# Designing a minibinder against a Mut7-C RNAse domain

How can a small protein hold on to a surface that mixes backbone hydrogen-bonding groups, hydrophobic patches and many arginines? Each calls for different chemistry, and every polar group taken out of water needs a new partner. That was the problem posed by this site on a Mut7-C RNAse domain-containing protein from Methanothrix.

The target sequence was: MLMRLGRWLRLAGHDVENPRSMSDVDLIAQAGDRRTLLTRDRSLAELCEREGVRCILIRSSHIDEQLREVRGRGIDLSLNPERCTICNGELLDMGNGRWMCSECGKIYWRGSHWRGIEARLRSLGS

The starting binder was: QKFRDAAPSNPEERLRDIREDFLEDAEEILRMMREQGVSPEAIEQLERLVRRFLRAYENGDAEQMMDLAERFMTEAYHYVGFN

Folding the sequences together gives this model.
């Protein structure tokens, strides 16, 4: 499970699905939906390679290293308020530097938490 | 870009993965709330969710673990990400 990394990817504007009950067979069968699988399970990653399914094996359990791993794979981590970190819904620009999730109604803005996130991303190195 | 988080298929490994992923995040968030002077009542409410999460882990209930983790994150964001 990579729920924390998934929330960070949503902050960067990526669409991240968190299915609760998908077997390896179901995950492979859906390879045509153009989603890259994120996993810490080496056996699943090896199966994906054999089946031609796009997959990233995340080796570390620590978020800073996970962020380095995905950026090393060419994934853009620039903050981009397009996705709700909680439900993955699209964010609607309300103006005044605020966004609202179209699905769950959660409000986002650039406050101290946002500034802490920016600092953390800078500290990962470029 | 589009991603899918693929949990381990082994049930016991899946439970441990959910626990590890959530607890580190929860500890950091609770620390931030205390540093920002969030009320003891709000912090206790979130700590109760962590205790319920750990009980669900003991019971092998991955679905309840994920429900409680999501509820924790939803409640916590009222205090640390959205003033």
């Amino acid at each position: 499970m990579l729920m924390r990394l998934g929330r960070w990817l949503r902050l960067a504007g990526h669409d991240v699905e968190n299915p609760r009950s998908m077997s390896d067979v179901d995950l492979i069968a859906q390879a045509g939906d153009r989603r890259t699988l994120l996993t810490r399970d080496r056996s699943l990653a090896e199966l994906c390679e054999r089946e031609g399914v796009r997959c990233i094996l995340i080796r570390s359990s620590h978020i800073d290293e996970q962020l380095r791993e995905v950026r090393g794979r060419g994934i853009d981590l620039s903050l981009n308020p397009e996705r709700c970190t909680i439900c993955n819904g699209e964010l609607l620009d309300m103006g005044n530097g605020r966004w609202m999730c179209s699905e769950c109604g959660k409000i986002y803005w650039r406050g101290s938490h946002w500034r802490g996130i920016e600092a953390r991303l800078r500290s990962l190195g470029s | 870009q589009k991603f899918r988080d693929a949990a381990p298929s082994n049930p016991e490994e899946r439970l441990r993965d959910i626990r590890e992923d959530f607890l580190e995040d929860a500890e950091e968030i609770l620390r931030m709330m205390r540093e920002q002077g969030v009320s003891p009542e709000a912090i206790e409410q979130l700590e109760r969710l962590v205790r319920r999460f750990l009980r669900a882990y003991e019971n092998g209930d991955a679905e309840q673990m994920m429900d409680l983790a999501e509820r924790f994150m939803t409640e916590a964001y009222h205090y640390v990400g959205f003033n």

The binder met the target with an N-terminal strand, its first and third helices, and a C-terminal tail. Every structure and effect described here came from computation, with nothing measured at the bench. Each mutant was made from the best design so far, called the parent sequence, and compared with it. Mutations always refer to the binder, and target residues are identified as such.

## The N-terminal strand and the C-terminal tail

The first mutant, Phe3Ala + Glu20Ile + Asp21Glu + Met73Ile, was predicted to bind far more weakly. On the binder's strand, Phe3 had rested among target His14, Val16, Thr36, Leu38 and Ile75. Alanine still paired through its backbone, but of that group it touched only Leu38. The helix positions largely kept their contacts, so lost hydrophobic burial was a plausible cause, though it was not tested alone.

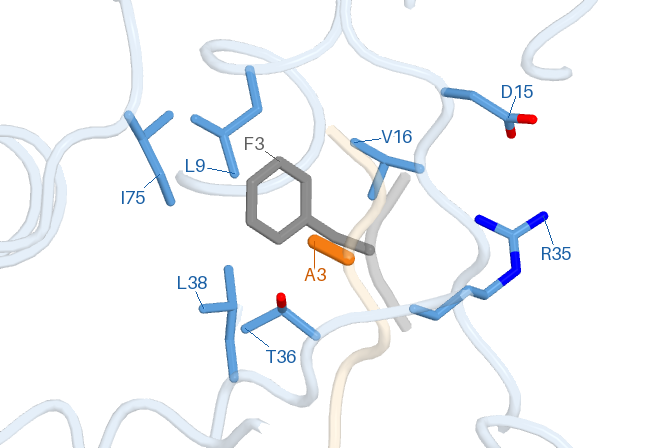
Phe3Ala is shown beside target Val16, Leu38 and Ile75, with the old side chain in gray, the new one in orange and target residues in blue. Only one of the repeated predictions is pictured each time, with dashes for its possible hydrogen bonds; the discussion ignores those that don't recur across predictions.

Phe82Trp, in the tail, left predicted affinity about the same. Phenylalanine had touched target Tyr108 and Trp109, and the larger indole added others, including target Leu11, Pro81, Leu91, Trp99 and Trp114. The contacts did not explain why this brought no gain, and the mutation was set aside.

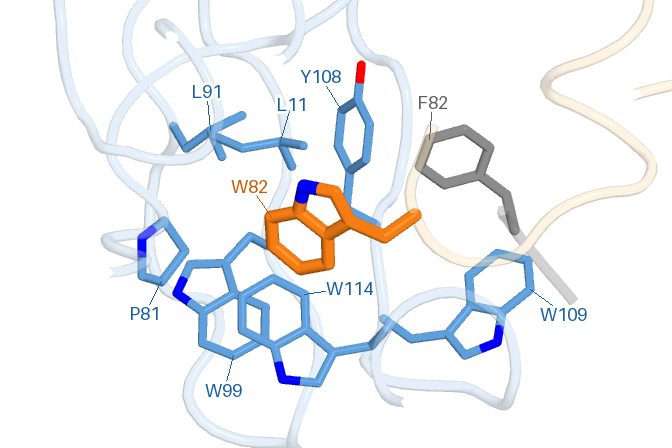
Phe82Trp is shown among target Leu11, Trp99, Tyr108 and Trp109, with the old binder laid onto the new pose.

With Lys2Arg + Ile18Phe + Asp67Glu + Tyr77Phe, predicted affinity was again essentially unchanged. Binder Arg2 formed a salt bridge with target Asp15, while the new rings at positions 18 and 77 reached target Met3 and Tyr108, respectively. However, binder positions 63 and 67 lost their salt bridges to target Arg20, so gains and losses may have cancelled.

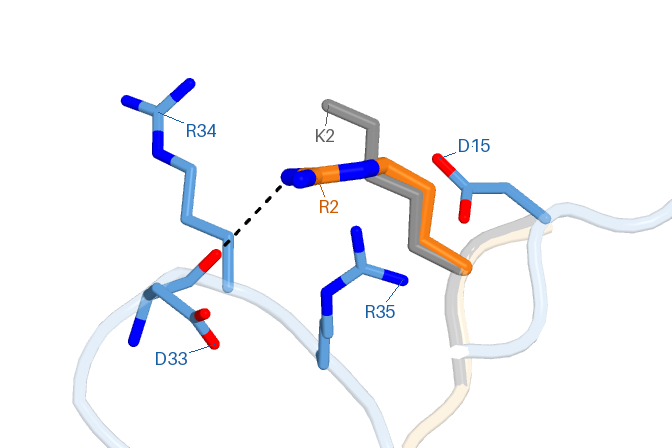
Lys2Arg is shown near target Asp15, Asp33 and Arg35.

Lys2Thr + Phe3Tyr + Ala7Trp + Arg14Trp was a poorer predicted binder. Binder Thr2 and Tyr3 kept their predecessors' contacts, and both tryptophans lay against target Met1. Binder Ala6, though, lost its contact with target Leu27 and its backbone hydrogen bond to target Thr39. The added bulk may have displaced the end of the strand.

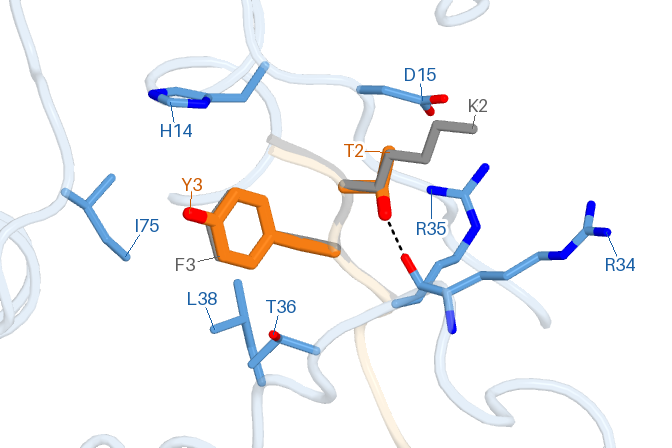
Phe3Tyr and Lys2Thr are shown with target His14, Asp15, Arg35 and Leu38.

Predicted affinity decreased sharply for Phe3Gln + Arg4His. Binder Phe3 had supplied hydrophobic contacts, and binder Arg4 had formed salt bridges with target Glu17 and Asp33. The mutant could not be placed reliably on the target, so what the new side chains did remained unknown.

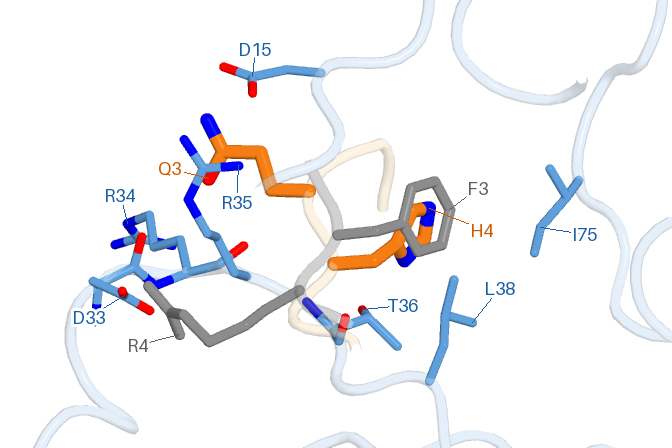
Arg4His and Phe3Gln are shown near target Asp33, Arg35 and Leu38, with the mutant laid onto the parent's pose.

Gln1Leu + Met73Val was predicted to bind more weakly. At the binder's tip, leucine kept the backbone hydrogen bonds and added contact with target His14 and Ile75, while valine on the third helix still touched target Arg7. Elsewhere, binder Ala6 and Phe82 drew away from target Leu27 and Trp109, respectively. Neither mutation could be singled out, and the starting design remained the parent sequence.

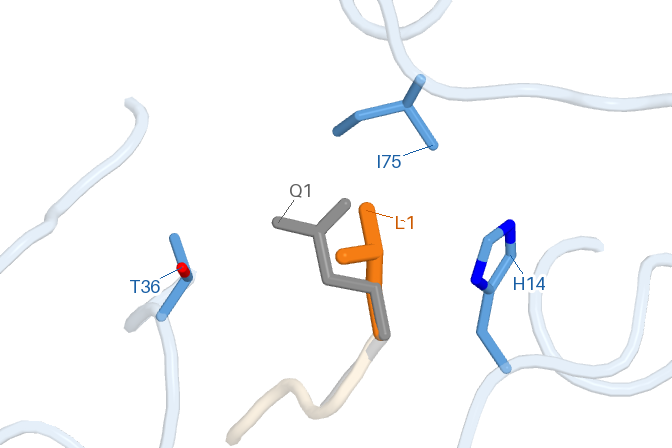
Gln1Leu is shown beside target His14, Thr36 and Ile75.

## The first helix, the strand and the tail

With Asp25Glu, on the first helix, predicted affinity increased. Both acids formed salt bridges with target Arg4 and Arg7, so the partners at this position stayed the same. Next door, however, binder Glu24 gained hydrogen bonds to target His62 and the backbone of target Ile63. Glutamate's extra methylene may have let the helix settle more comfortably while still reaching the arginines. This mutant became the parent sequence.

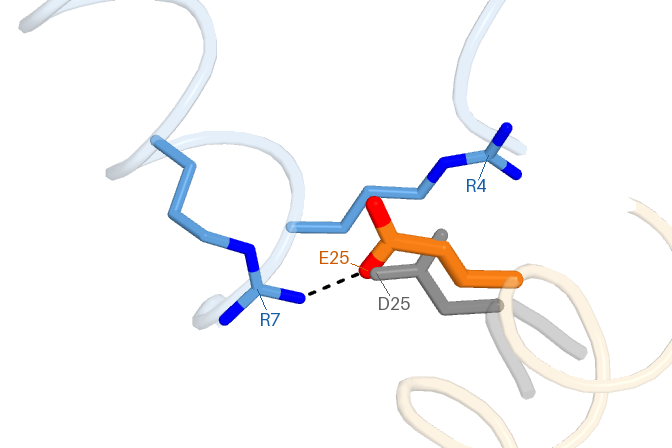
Asp25Glu is shown with target Arg4 and Arg7.

Arg4Tyr + Phe82Trp was predicted to bind more tightly, and both mutations were carried forward. On the strand, binder Arg4 had paired with target Glu17 but sat close to the like charge of target Arg35. Tyrosine gave up the salt bridge, avoided that repulsion and added contact with target Gln30 and Ala31. In the tail, tryptophan reached target Pro81, Trp99, Trp109 and Trp114. Phe82Trp alone had been neutral earlier, which hinted at a role for the tyrosine, but Arg4Tyr was never tried alone.

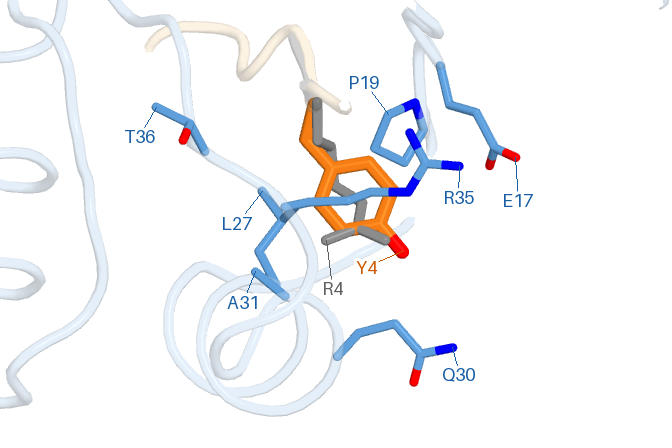
Arg4Tyr is shown among target Glu17, Gln30, Ala31 and Arg35.

For Phe3Leu + Tyr79Gln + Val80Glu + Asn83Val, predicted affinity was lower. Leucine on the strand still touched target Val16 and Thr36 but missed target His14, Leu38 and Ile75. At the other end, binder position 79 lost its backbone hydrogen bond to target His113, and position 83 lost its bonds to target Ile107, Trp109 and Ser112. Either end could have been responsible.

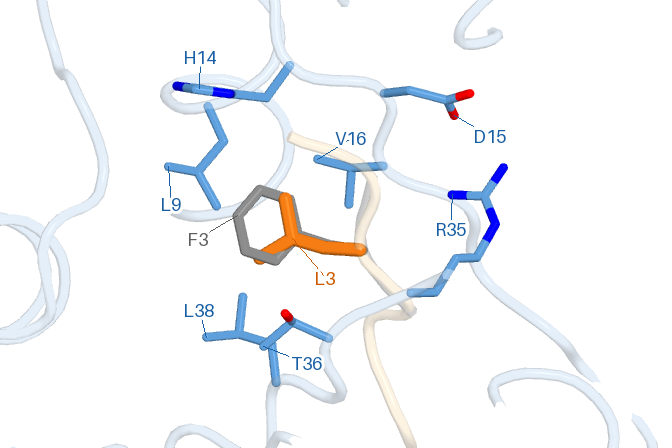
Phe3Leu is shown with target His14, Val16, Thr36 and Leu38.

## The helical face and the adjoining strand

Gln36Asp, on the first helix, made a poorer predicted binder. Glutamine had only grazed target Ser112 and His113. Aspartate formed a hydrogen bond with that histidine, while binder Asn83 lost one to the backbone of target Trp109. Perhaps the new bond did not repay that loss or the cost of partly desolvating a charge.

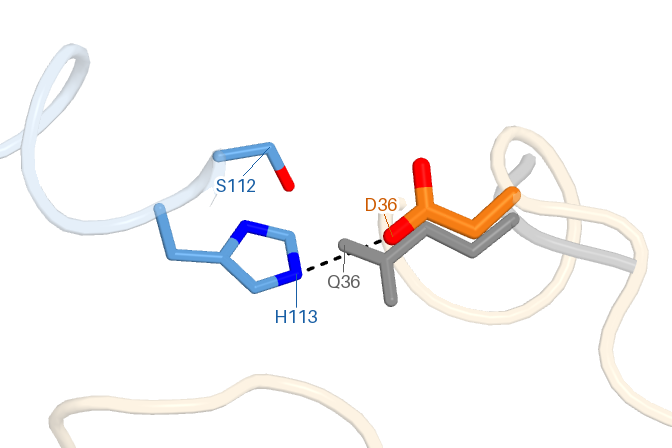
Gln36Asp is shown beside target Ser112 and His113.

Predicted affinity also decreased with Ala7Phe + Pro8Tyr + Glu25Asp + Thr74Trp. The aromatic residues all found additional contacts, including target Arg20, Arg40 and Cys104. Yet binder Ala6 lost its hydrogen bond to target Thr39, and binder Asp21 lost its bond to the backbone of target Arg4. Although position 25 kept its salt bridges, shortening it reversed a mutation that had helped on its own, which probably contributed.

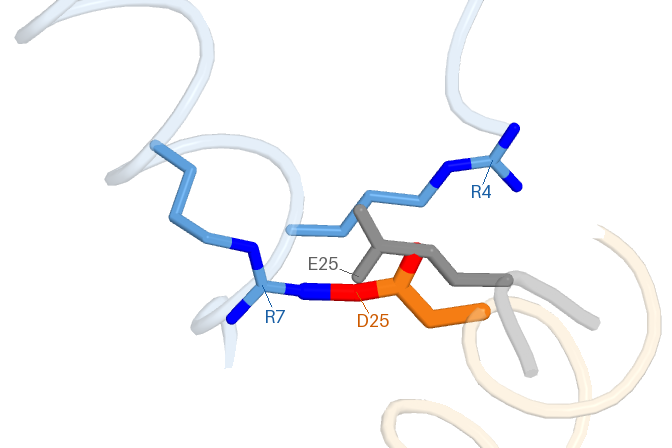
Glu25Asp is shown with target Arg4 and Arg7.

Met73Tyr made no appreciable difference to predicted affinity and was not kept. Like methionine, the tyrosine on the third helix lay against target Arg7, and it added a hydrogen bond. That arginine already had a partner in binder Glu25, so another may have been worth little.

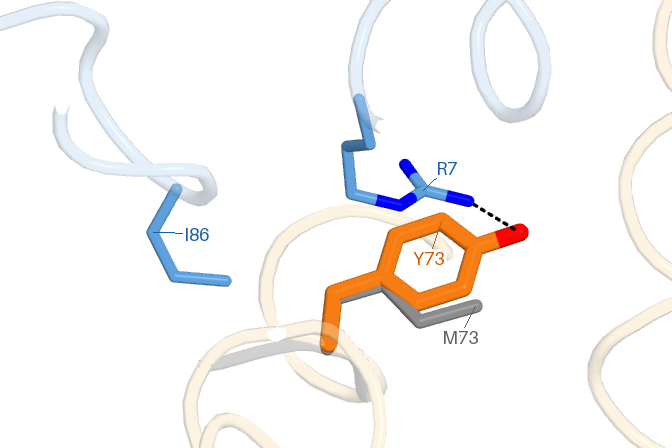
Met73Tyr is shown near target Arg7 and Ile86.

Asp5Leu + Gln36Asp + Tyr77Thr + Val80Leu was a better predicted binder and became the parent sequence. On the strand, binder Asp5 had hydrogen-bonded to target Asn18 and the backbone of target Leu2. Leucine traded those bonds for contact with target Gly6, Val16 and Leu38, a nonpolar setting that plausibly suited it. Binder Asp36 bonded to target Ser112 and His113, binder Thr77 kept target Lys106 and Tyr108 but lost Ile86, and binder Leu80 stayed at the margin. Since Gln36Asp alone had been unfavorable, the gain presumably came from the other mutations or from the combination.

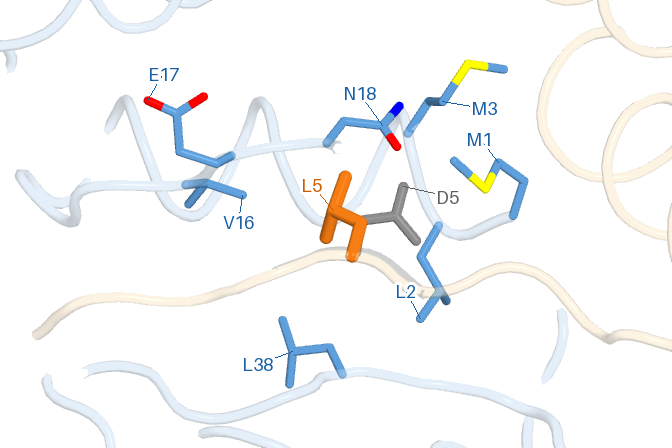
Asp5Leu is shown among target Leu2, Val16, Asn18 and Leu38.

Predicted affinity was far lower for Glu13Pro + Glu25Pro + Met66Gln + Asp67Met. Proline at binder position 25 removed the salt bridges to target Arg4 and Arg7, methionine at 67 removed the one to target Arg20, and glutamine at 66 lost touch with target Met1. Position 13 had no lasting contact before or after. Besides the lost charge pairing, the prolines may have distorted the first helix, since proline lacks a backbone amide hydrogen.

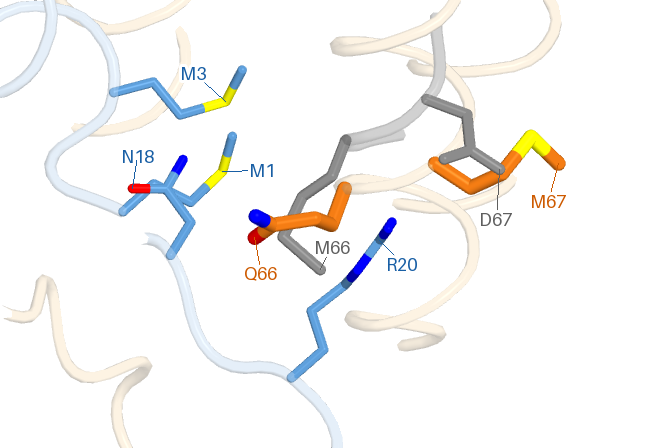
Met66Gln and Asp67Met are shown near target Met1, Met3 and Arg20.

## The tail pocket, the strand and its loop

Trp82Phe was predicted to bind about as tightly as the parent sequence, which kept its tryptophan. Phenylalanine now reached the same pocket residues, including target Leu11, Leu91, Trp99, Tyr108 and Trp114. Apparently either aromatic ring was enough here.

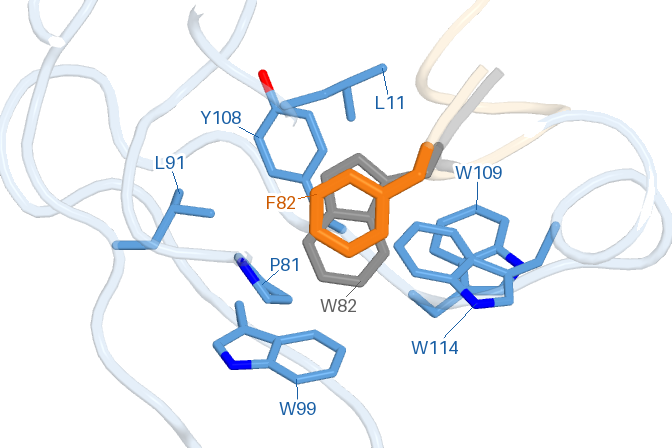
Trp82Phe is shown among target Leu11, Leu91, Trp99 and Trp114.

Tyr4Phe + Trp82Phe likewise left predicted affinity about level. On the strand, phenylalanine kept all of tyrosine's neighbors and lost the hydrogen bond to target Gln30, while the tail stayed in its pocket. This suggested that the tyrosine hydroxyl was dispensable.

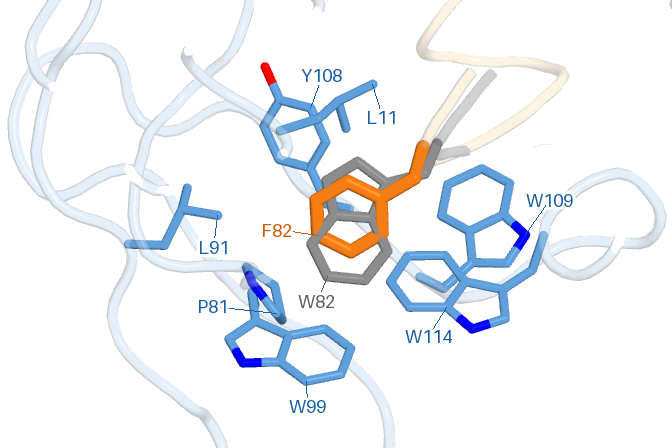
Trp82Phe in this double mutant is shown with target Pro81, Trp99, Tyr108 and Trp109.

Ala7Pro had little effect on predicted affinity. In the loop after the strand, both residues touched target Met1, and the backbone seemed to accommodate proline. The parent sequence stayed as it was.

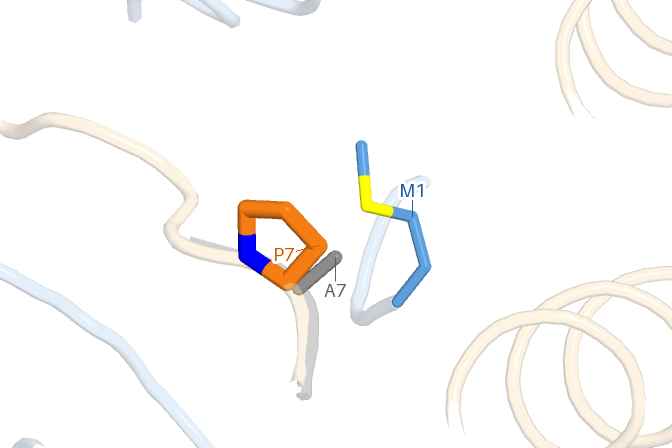
Ala7Pro is shown beside target Met1.

Tyr4Arg + Asp36Gln was predicted to bind more weakly. Arginine formed salt bridges with target Glu17 and Asp33, but it lost the ring's contacts with target Pro19, Leu27, Gln30 and Ala31 and came close to target Arg20 and Arg35. On the first helix, glutamine kept a bond to target Ser112 but let go of target His113. Either change could have contributed.

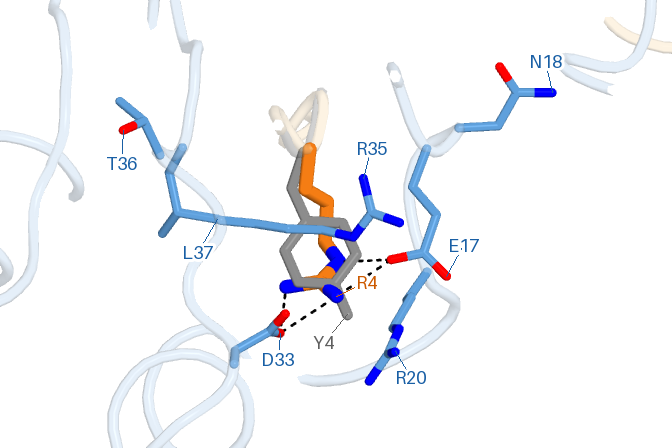
Tyr4Arg is shown among target Glu17, Arg20, Asp33 and Arg35.

With Phe3Ile + Tyr4Arg + Pro8Phe + Trp82Phe, predicted affinity was about unchanged, and the parent sequence was retained. Binder Ile3 still touched target His14, Val16 and Leu38, and binder Phe82 kept most of the tail's contacts. Binder Arg4 again sat near like charges, while binder Phe8 settled against target Arg40 and Asp41. That new contact may have offset a cost of the arginine, but the effects could not be separated.

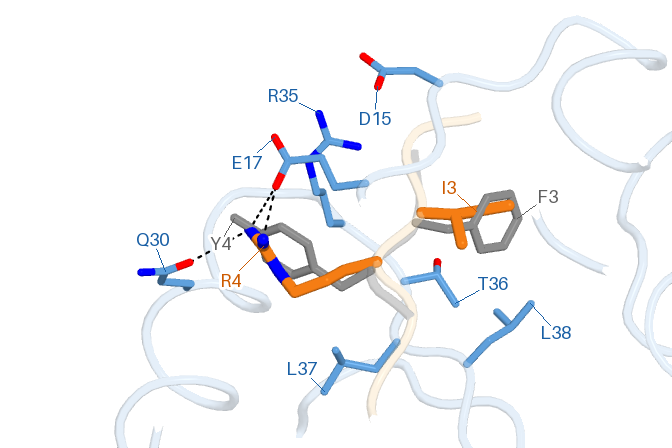
Tyr4Arg and Phe3Ile are shown with target Glu17, Arg35, Leu37 and Leu38.

## The whole interface

The best design overall carried Arg4Tyr + Asp5Leu + Asp25Glu + Gln36Asp + Tyr77Thr + Val80Leu + Phe82Trp. Its predicted affinity was far higher than that of the starting binder, and its interface was modelled with confidence.

Its sequence was: QKFYLAAPSNPEERLRDIREDFLEEAEEILRMMREDGVSPEAIEQLERLVRRFLRAYENGDAEQMMDLAERFMTEATHYLGWN

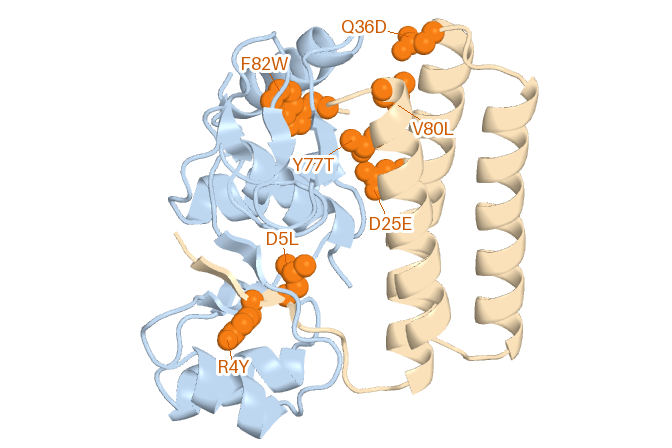
The final complex is shown with the target in pale blue, the binder in pale orange and the side chains that differ from the start as orange spheres.

What, then, did this target want? The predictions favored a binder strand that paired with the backbone of target Asp15, Glu17, Thr36 and Leu38 and carried largely hydrophobic side chains: phenylalanine at position 3, tyrosine or phenylalanine at 4, and leucine at 5. These preferences came from combined mutations, and one combination tolerated isoleucine at 3 with arginine at 4.

On the helices, the predictions favored acids facing the target's arginines. The clearest case was glutamate at binder position 25, opposite target Arg4 and Arg7, and the best design also kept acids at 17, 28, 63 and 67. In the tail, either phenylalanine or tryptophan served at position 82.

The changes to avoid were those seen in poorer predicted binders: a small or polar residue at binder position 3, prolines in the first helix, and removal of the acids facing arginines. Aspartate at 36 was unfavorable alone, although it belonged to a successful combination. Extra bulk or an extra hydrogen bond was not in itself enough to raise predicted affinity.